# Substitutions in a minibinder against a Synchytrium Alba-like protein

Target, a DNA/RNA-binding protein Alba-like domain-containing protein from Synchytrium (possibly a single domain of it): MENYRQKEVGEDDPPSDPEEIIITVNSKASQVSQQISKLLQDSLCNQANKEVVISGKGIAMNKAITVVELLKRSWNSHSGILNVSTELDSCKAADLWEPVTADLDRIYVIRNTPRIRLRVWTSTP

Starting binder, 65 residues: NPLSKSEQLERFKEFIRKRRERRPRMFKKLYELLRMYENGEISAAEMAIEVGKVMIKTERENAAQ

The two are predicted to dock like this:
Amino acid sequence: MENYRQKEVGEDDPPSDPEEIIITVNSKASQVSQQISKLLQDSLCNQANKEVVISGKGIAMNKAITVVELLKRSWNSHSGILNVSTELDSCKAADLWEPVTADLDRIYVIRNTPRIRLRVWTSTP
Amino acid sequence: NPLSKSEQLERFKEFIRKRRERRPRMFKKLYELLRMYENGEISAAEMAIEVGKVMIKTERENAAQ
Repeated sequence: MENYRQKEVGEDDPPSDPEEIIITVNSKASQVSQQISKLLQDSLCNQANKEVVISGKGIAMNKAITVVELLKRSWNSHSGILNVSTELDSCKAADLWEPVTADLDRIYVIRNTPRIRLRVWTSTP
Repeated sequence: NPLSKSEQLERFKEFIRKRRERRPRMFKKLYELLRMYENGEISAAEMAIEVGKVMIKTERENAAQ
């Protein structure tokens, strides 16, 4: 049994950050925001200078922005300064297009999907 | 009748070409929004709304093809 549509051959992105949080259309922004707040608070308590990356592709980009905005609004009850750095780039994917008829060859089409990455870390006043 | 092999491929190439033409305009708008946000010209809430609009418009244009 051939399972050739199970694998999208993507080049590995740069090594993922251990705390990268990928936002999808199904993510719940308030729950993710609370999760990130806890990660950053635990980092402060343990004197670990942890940074969190929140990312979203395509139609999920606005939700990624919203997650970080919610985090910023709720953070003012904690000590320290919340810093945010925002980057927009693209992800390449090769879409396999298979013909309806056996007479045509399969075609890989490169697609560029926009991605936003929001890097968040804490610092002392 | 049925489209020849060559005609099917040519229609597929045109379909892909039209989708690709929209990509530079979409990215230009997204980078402009990011610049405005970084310069304080729009808020994070405004940026989220405008980014959402750009992506929805792109999806609608692709679907209308």

The site spans a helical face of the target (M61 to E69), strand residues including T86, L88, W97, V109 and P114, and a loop carrying D103 and L104. Helix 1 of the binder runs along the loop and strands, while helix 2 lies mainly against the helical face. All structures and outcomes described here are computed, and none has been measured. Substitutions always refer to the binder, and each design is built on and compared with the running best.

## Design 1: F15V and R23E

F15V and R23E, both in helix 1, are together predicted to be advantageous. Binder R23 hydrogen-bonds to the backbone of target N112; E23 keeps that bond, adds another to N112 and packs against it. A carboxylate is a good partner for an asparagine amide, which may explain the gain. The smaller V15 leaves target W97 for M1, while binder R19 now rests on W97. Neither substitution is isolated, and both are carried forward in the new running best.

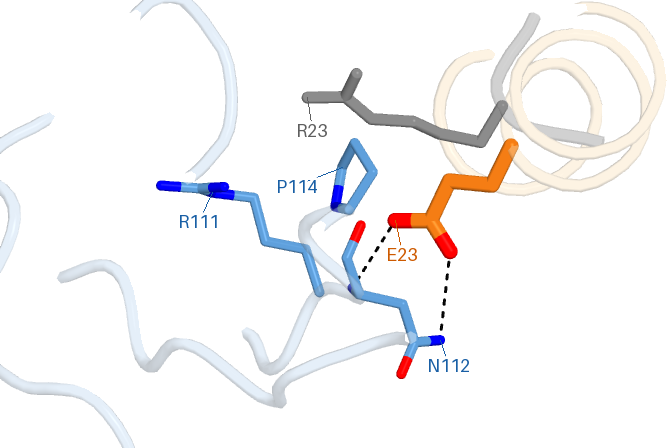
R23E beside target R111, N112 and P114, with the old side chain gray, the new one orange and target residues blue. These views use one predicted model apiece and draw its polar contacts as dashes; some don't hold up in repeat predictions, and the text doesn't count them.

## Design 2: E23L and L30K

Combining E23L with L30K is expected to reduce affinity sharply. The model finds no reliable binding arrangement, so the explanation rests on the old contacts. Leucine cannot make side-chain hydrogen bonds to target N112, and lysine brings a charge to the spot where binder L30 meets the nonpolar target residues M61 and P114. Either could be responsible.

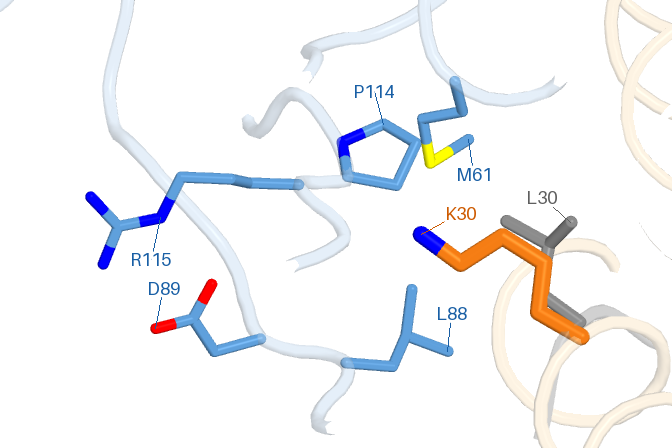
L30K near target M61, L88 and P114, with the variant overlaid on the earlier pose.

## Design 3: E23M and L34I

The pair E23M and L34I is predicted to be damaging. Binder M23 only grazes target N112, without the hydrogen bonds of E23. I34, farther along helix 1, extends its packing from target T86 to L88 and I116, but binder I16 and R19 both lose W97. The lost polar contacts plausibly outweigh the added packing.

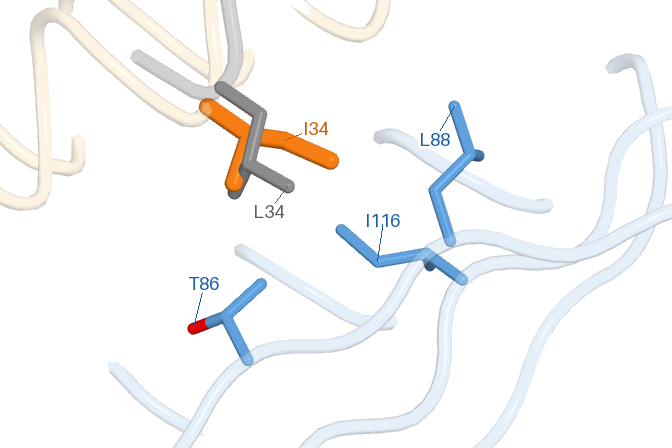
L34I with target T86, L88 and I116.

## Design 4: F12Y, V15M and R19W

Introducing F12Y, V15M and R19W into helix 1 is expected to reduce affinity greatly, and no dependable pose emerges. In the running best, binder F12 sits among target M1, Y4, W97, I107 and V109, with V15 on M1 and R19 on W97. All three replacements add bulk and may crowd this region, while the tyrosine hydroxyl may lack a partner there.

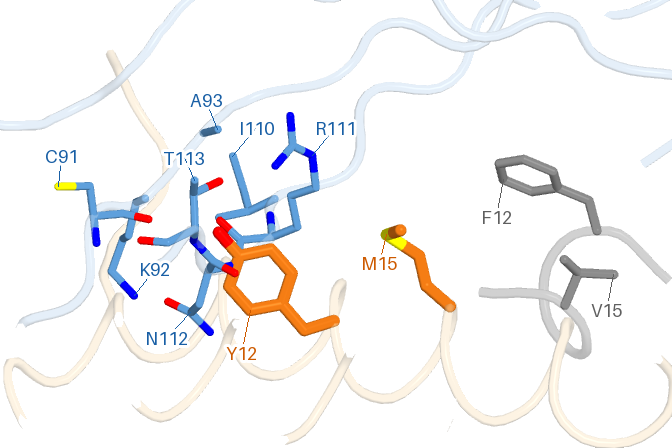
F12Y and V15M with target residues including C91, K92 and I110 to T113, the variant overlaid on the earlier pose.

## Design 5: R19Q, R20G and Q65R

R19Q, R20G and Q65R are predicted to be severely damaging as a set. None of the new residues keeps a stable contact. Binder position 19 leaves target W97, position 20 loses its hydrogen bond to the I110 backbone, and the terminal residue loses a marginal contact with M1. Glycine may also destabilize helix 1, so the cost could involve folding as well as contacts.

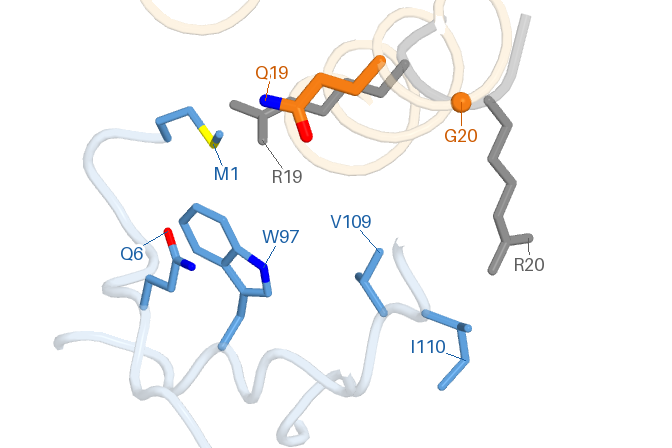
R19Q and R20G near target W97, V109 and I110.

## Design 6: E23K and V51G

A large reduction in affinity is expected from E23K with V51G, for which the binder's placement is uncertain. Lysine reverses the charge facing target N112 and cannot accept a hydrogen bond through its side chain. Glycine removes the helix 2 side chain that packs against target M61, N62 and I65, probably leaving a gap and a more flexible helix.

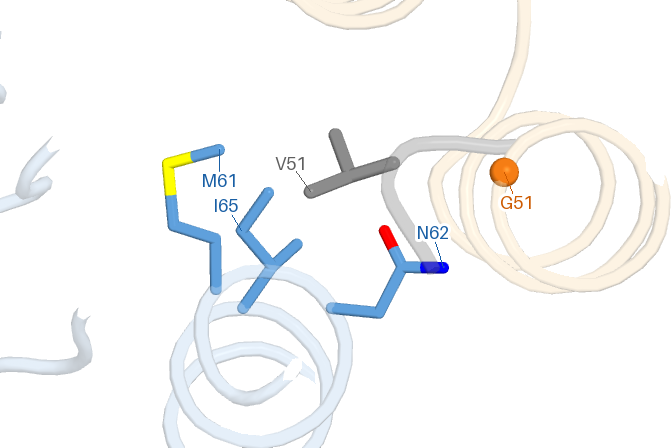
V51G opposite target M61, N62 and I65.

## Design 7: F12N, F27V and L30Q

Together, F12N, F27V and L30Q are predicted to be highly damaging, and the complex cannot be modelled with confidence. Binder F12 and L30 become polar where they meet largely hydrophobic target surfaces, around W97 and M61 respectively. Valine is probably too short to replace binder F27 across target S90, N112 and P114. Their separate costs are unknown.

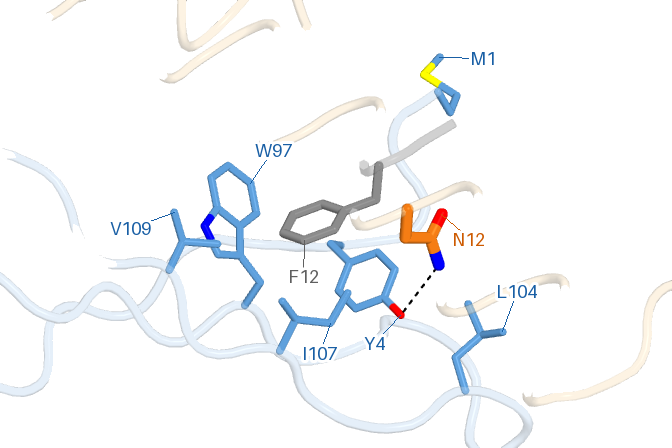
F12N among target M1, Y4, W97, L104, I107 and V109.

## Design 8: M26F, F27H and A44R

The combination of M26F, F27H and A44R is expected to reduce affinity steeply, with no trustworthy pose. Binder M26 and F27 both lie on target P114, and a rigid ring at 26 beside a more polar ring at 27 may spoil that fit. In helix 2, arginine replaces an alanine that touches target E69. The charges look complementary, but any benefit fails to show in this combination.

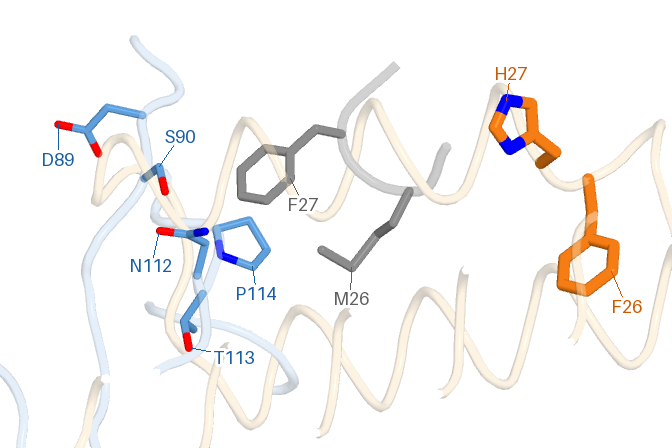
F27H and M26F near target S90, N112 and P114, with the variant overlaid on the earlier pose.

## Design 9: F12M and E59N

F12M with E59N is predicted to be tolerated, and the running best stands. Binder M12 retains target M1, Y4, W97 and I107 but not V109, while binder L9 and I16 gain contact with I107. This suggests that a flexible hydrophobe can stand in for the ring. N59, like E59, only brushes target I59. The hydrogen bond from binder R20 to target I110 disappears without a net penalty.

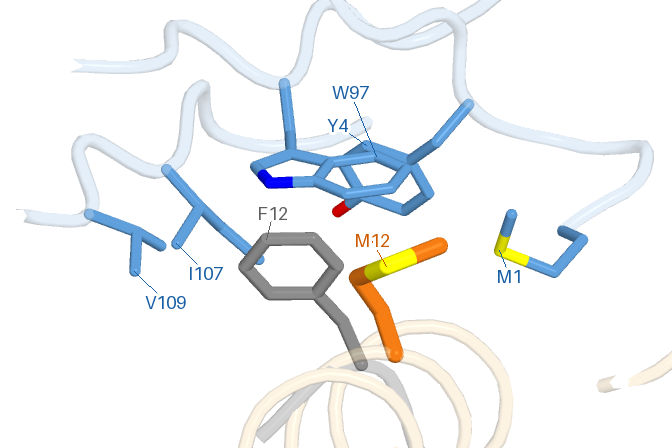
F12M with target M1, Y4, W97, I107 and V109.

## Design 10: L3V, Q8Y and F12H

L3V, Q8Y and F12H are jointly expected to reduce affinity. Binder H12 keeps only target W97 from the cluster that surrounds F12. Y8 stays on target L104 but leaves N3, and V3, in the opening loop, loses a faint contact with N3. Given the result with methionine, the reduced hydrophobic packing at position 12 is a reasonable suspect, though it is not isolated.

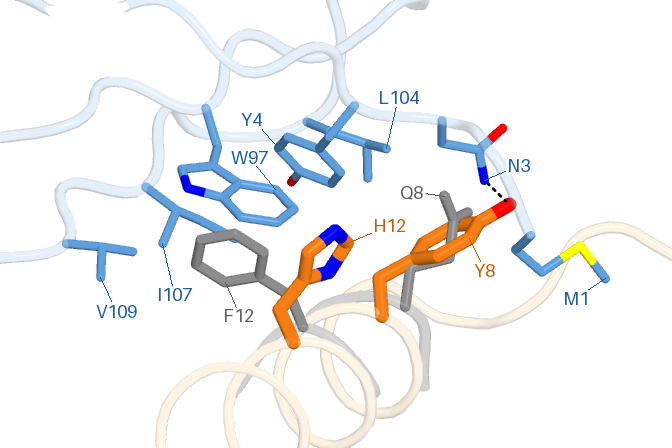
F12H and Q8Y near target N3, W97, L104, I107 and V109.

## Design 11: V15W and Q65L

V15W with Q65L is predicted to be strongly damaging. The binder adopts a different pose, in which W15 hydrogen-bonds to the backbone of target N112 and packs against N112, T113 and P114, whereas V15 lay on M1. Binder L65 makes no lasting contact. The indole may be too large for the original arrangement, and its new contacts accompany a displaced interface.

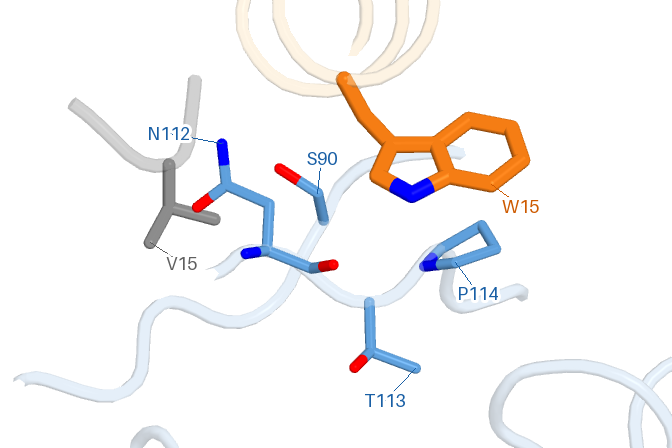
V15W near target S90, N112, T113 and P114, with the old binder overlaid on the new pose.

## Design 12: R19E, E38V and A44G

Lower affinity is expected for R19E, E38V and A44G. Binder E19 no longer touches target W97, and V38 gives up a slight contact with T86, which binder Y37 now meets. G44 only skims target I65 and E69, where alanine packed on E69. Binder I16 also leaves W97, and R20 loses its bond to I110. Several small losses may add up.

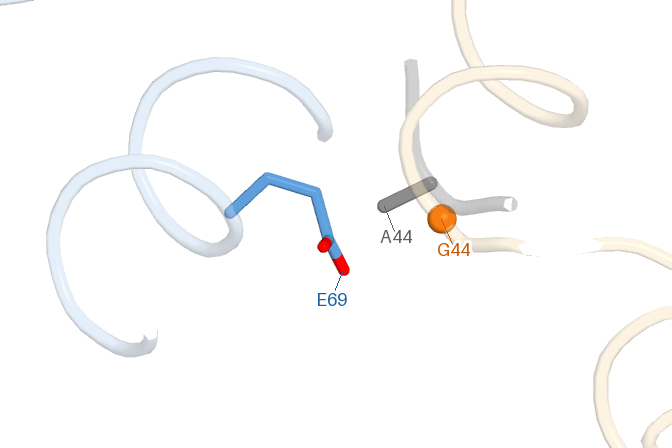
A44G opposite target E69.

## Design 13: R19I and L34E

The substitutions R19I and L34E are predicted to be very damaging, leaving the binding mode unresolved. Isoleucine lacks the reach and charge of the arginine lying on target W97. Glutamate replaces a leucine on target T86 and may be unfavorable beside the acidic E87 and nonpolar L88, although no pose is available to support this.

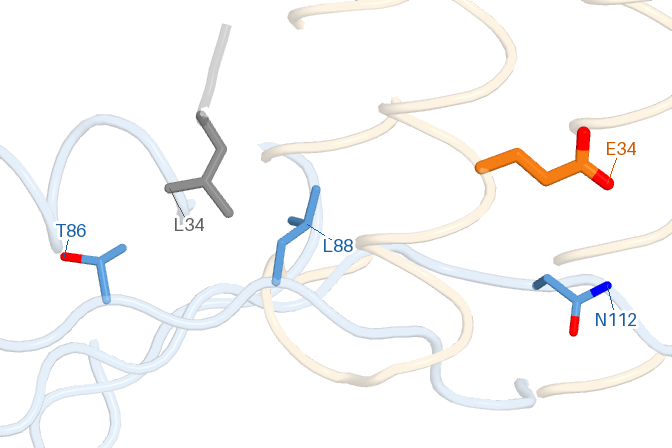
L34E near target T86, L88 and N112, with the variant overlaid on the earlier pose.

## Design 14: Q8R, A44M and M47F

Q8R, A44M and M47F are together expected to enhance affinity. Binder R8 preserves the packing on target N3 and L104 while adding a hydrogen bond to T101 and a salt bridge with D103, a natural role for a long cationic side chain beside an acidic loop. In helix 2, M44 extends from target E69 to I65, V68 and K72, and F47 adds I116 to its contact with I65. These larger hydrophobes appear to cover surface that their predecessors miss. Credit cannot be divided here, and all three are carried forward in the new running best.

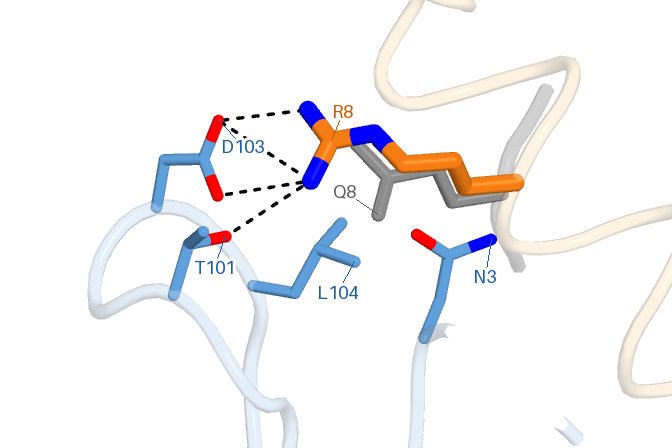
Q8R with target N3, T101, D103 and L104.

## Design 15: R8P and E38K

R8P and E38K are predicted to be tolerated, so design 14 remains the running best. Binder P8 still packs on target N3 and L104 but loses the polar bonds to T101 and D103, while K38 turns a marginal contact with target T86 into a hydrogen bond to its backbone. Binder R19 also leaves W97. Either the new bond compensates or the salt bridge contributes little. Proline may be acceptable because it falls near the start of helix 1.

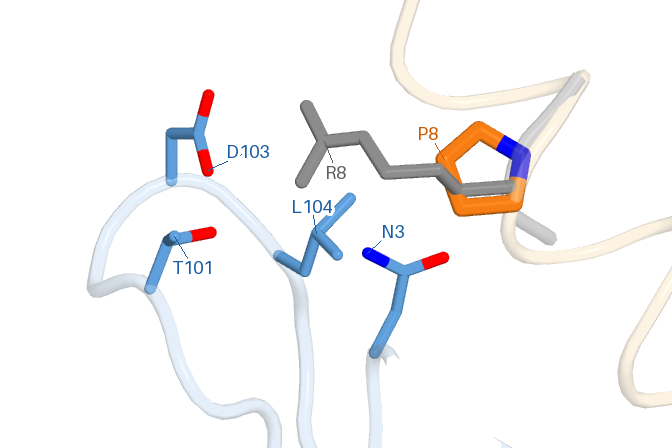
R8P with target N3, T101, D103 and L104.

## Design 16: Y31M, L34K and F47L

Affinity is expected to stay about the same with Y31M, L34K and F47L, and none is carried forward. Binder M31 packs on target L88 without the tyrosine's hydrogen bond to its backbone, and L47 keeps I65 but loses I116. K34 spreads from target T86 to E87 and L88, and binder M44 gains V84, perhaps offsetting those losses. Lysine's long aliphatic stem and positive charge may suit this strand better than glutamate does.

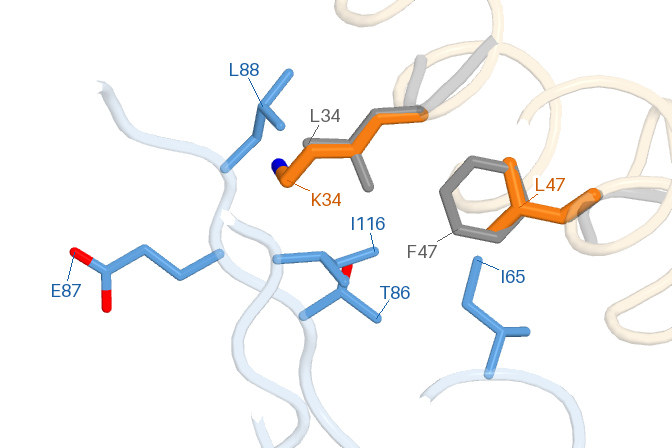
L34K and F47L with target I65, T86, E87, L88 and I116.

## The final design

The overall best is design 14, which carries Q8R, F15V, R23E, A44M and M47F. It is expected to enhance affinity greatly over the starting binder, and its interface is modelled with confidence.

Final sequence: NPLSKSERLERFKEVIRKRREREPRMFKKLYELLRMYENGEISMAEFAIEVGKVMIKTERENAAQ

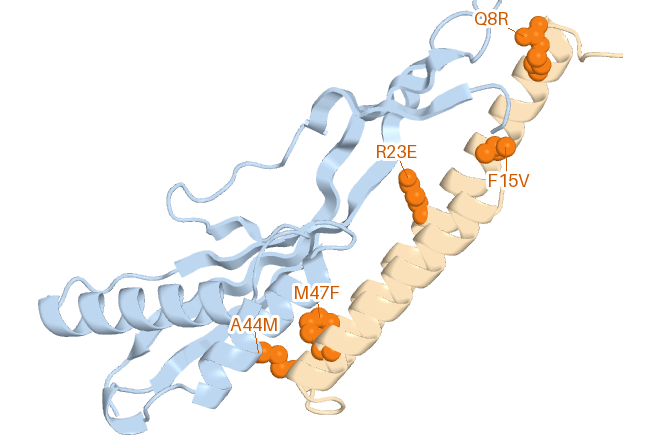
The final complex, with the target pale blue, the binder pale orange and side chains that differ from the start as orange spheres.

## What the target wants from a binder

The predictions favor hydrophobic packing along both binder helices, though each preference is inferred from combined substitutions. Position 12 suits phenylalanine or methionine in the cluster around target W97 and I107. Binder M26, F27, L30 and M55 cover target P114, while V51 meets M61 and I65. Methionine at 44 and phenylalanine at 47 extend the packing around target I65, with leucine also accepted at 47.

Among polar residues, the predictions favor glutamate at binder position 23, facing target N112, and retaining the arginines at 19 and 20, although their individual contacts can lapse without a net cost. Arginine at 8 complements target D103 but appears replaceable. Position 34 accepts leucine or lysine, and position 31 tyrosine or methionine.

The changes to avoid are those seen in designs predicted to bind more weakly: polar residues at 12, 27 or 30, nonpolar or positive replacements for E23, tryptophan at 15, acids at 19 or 34, and glycine at the helical positions 20, 44 and 51.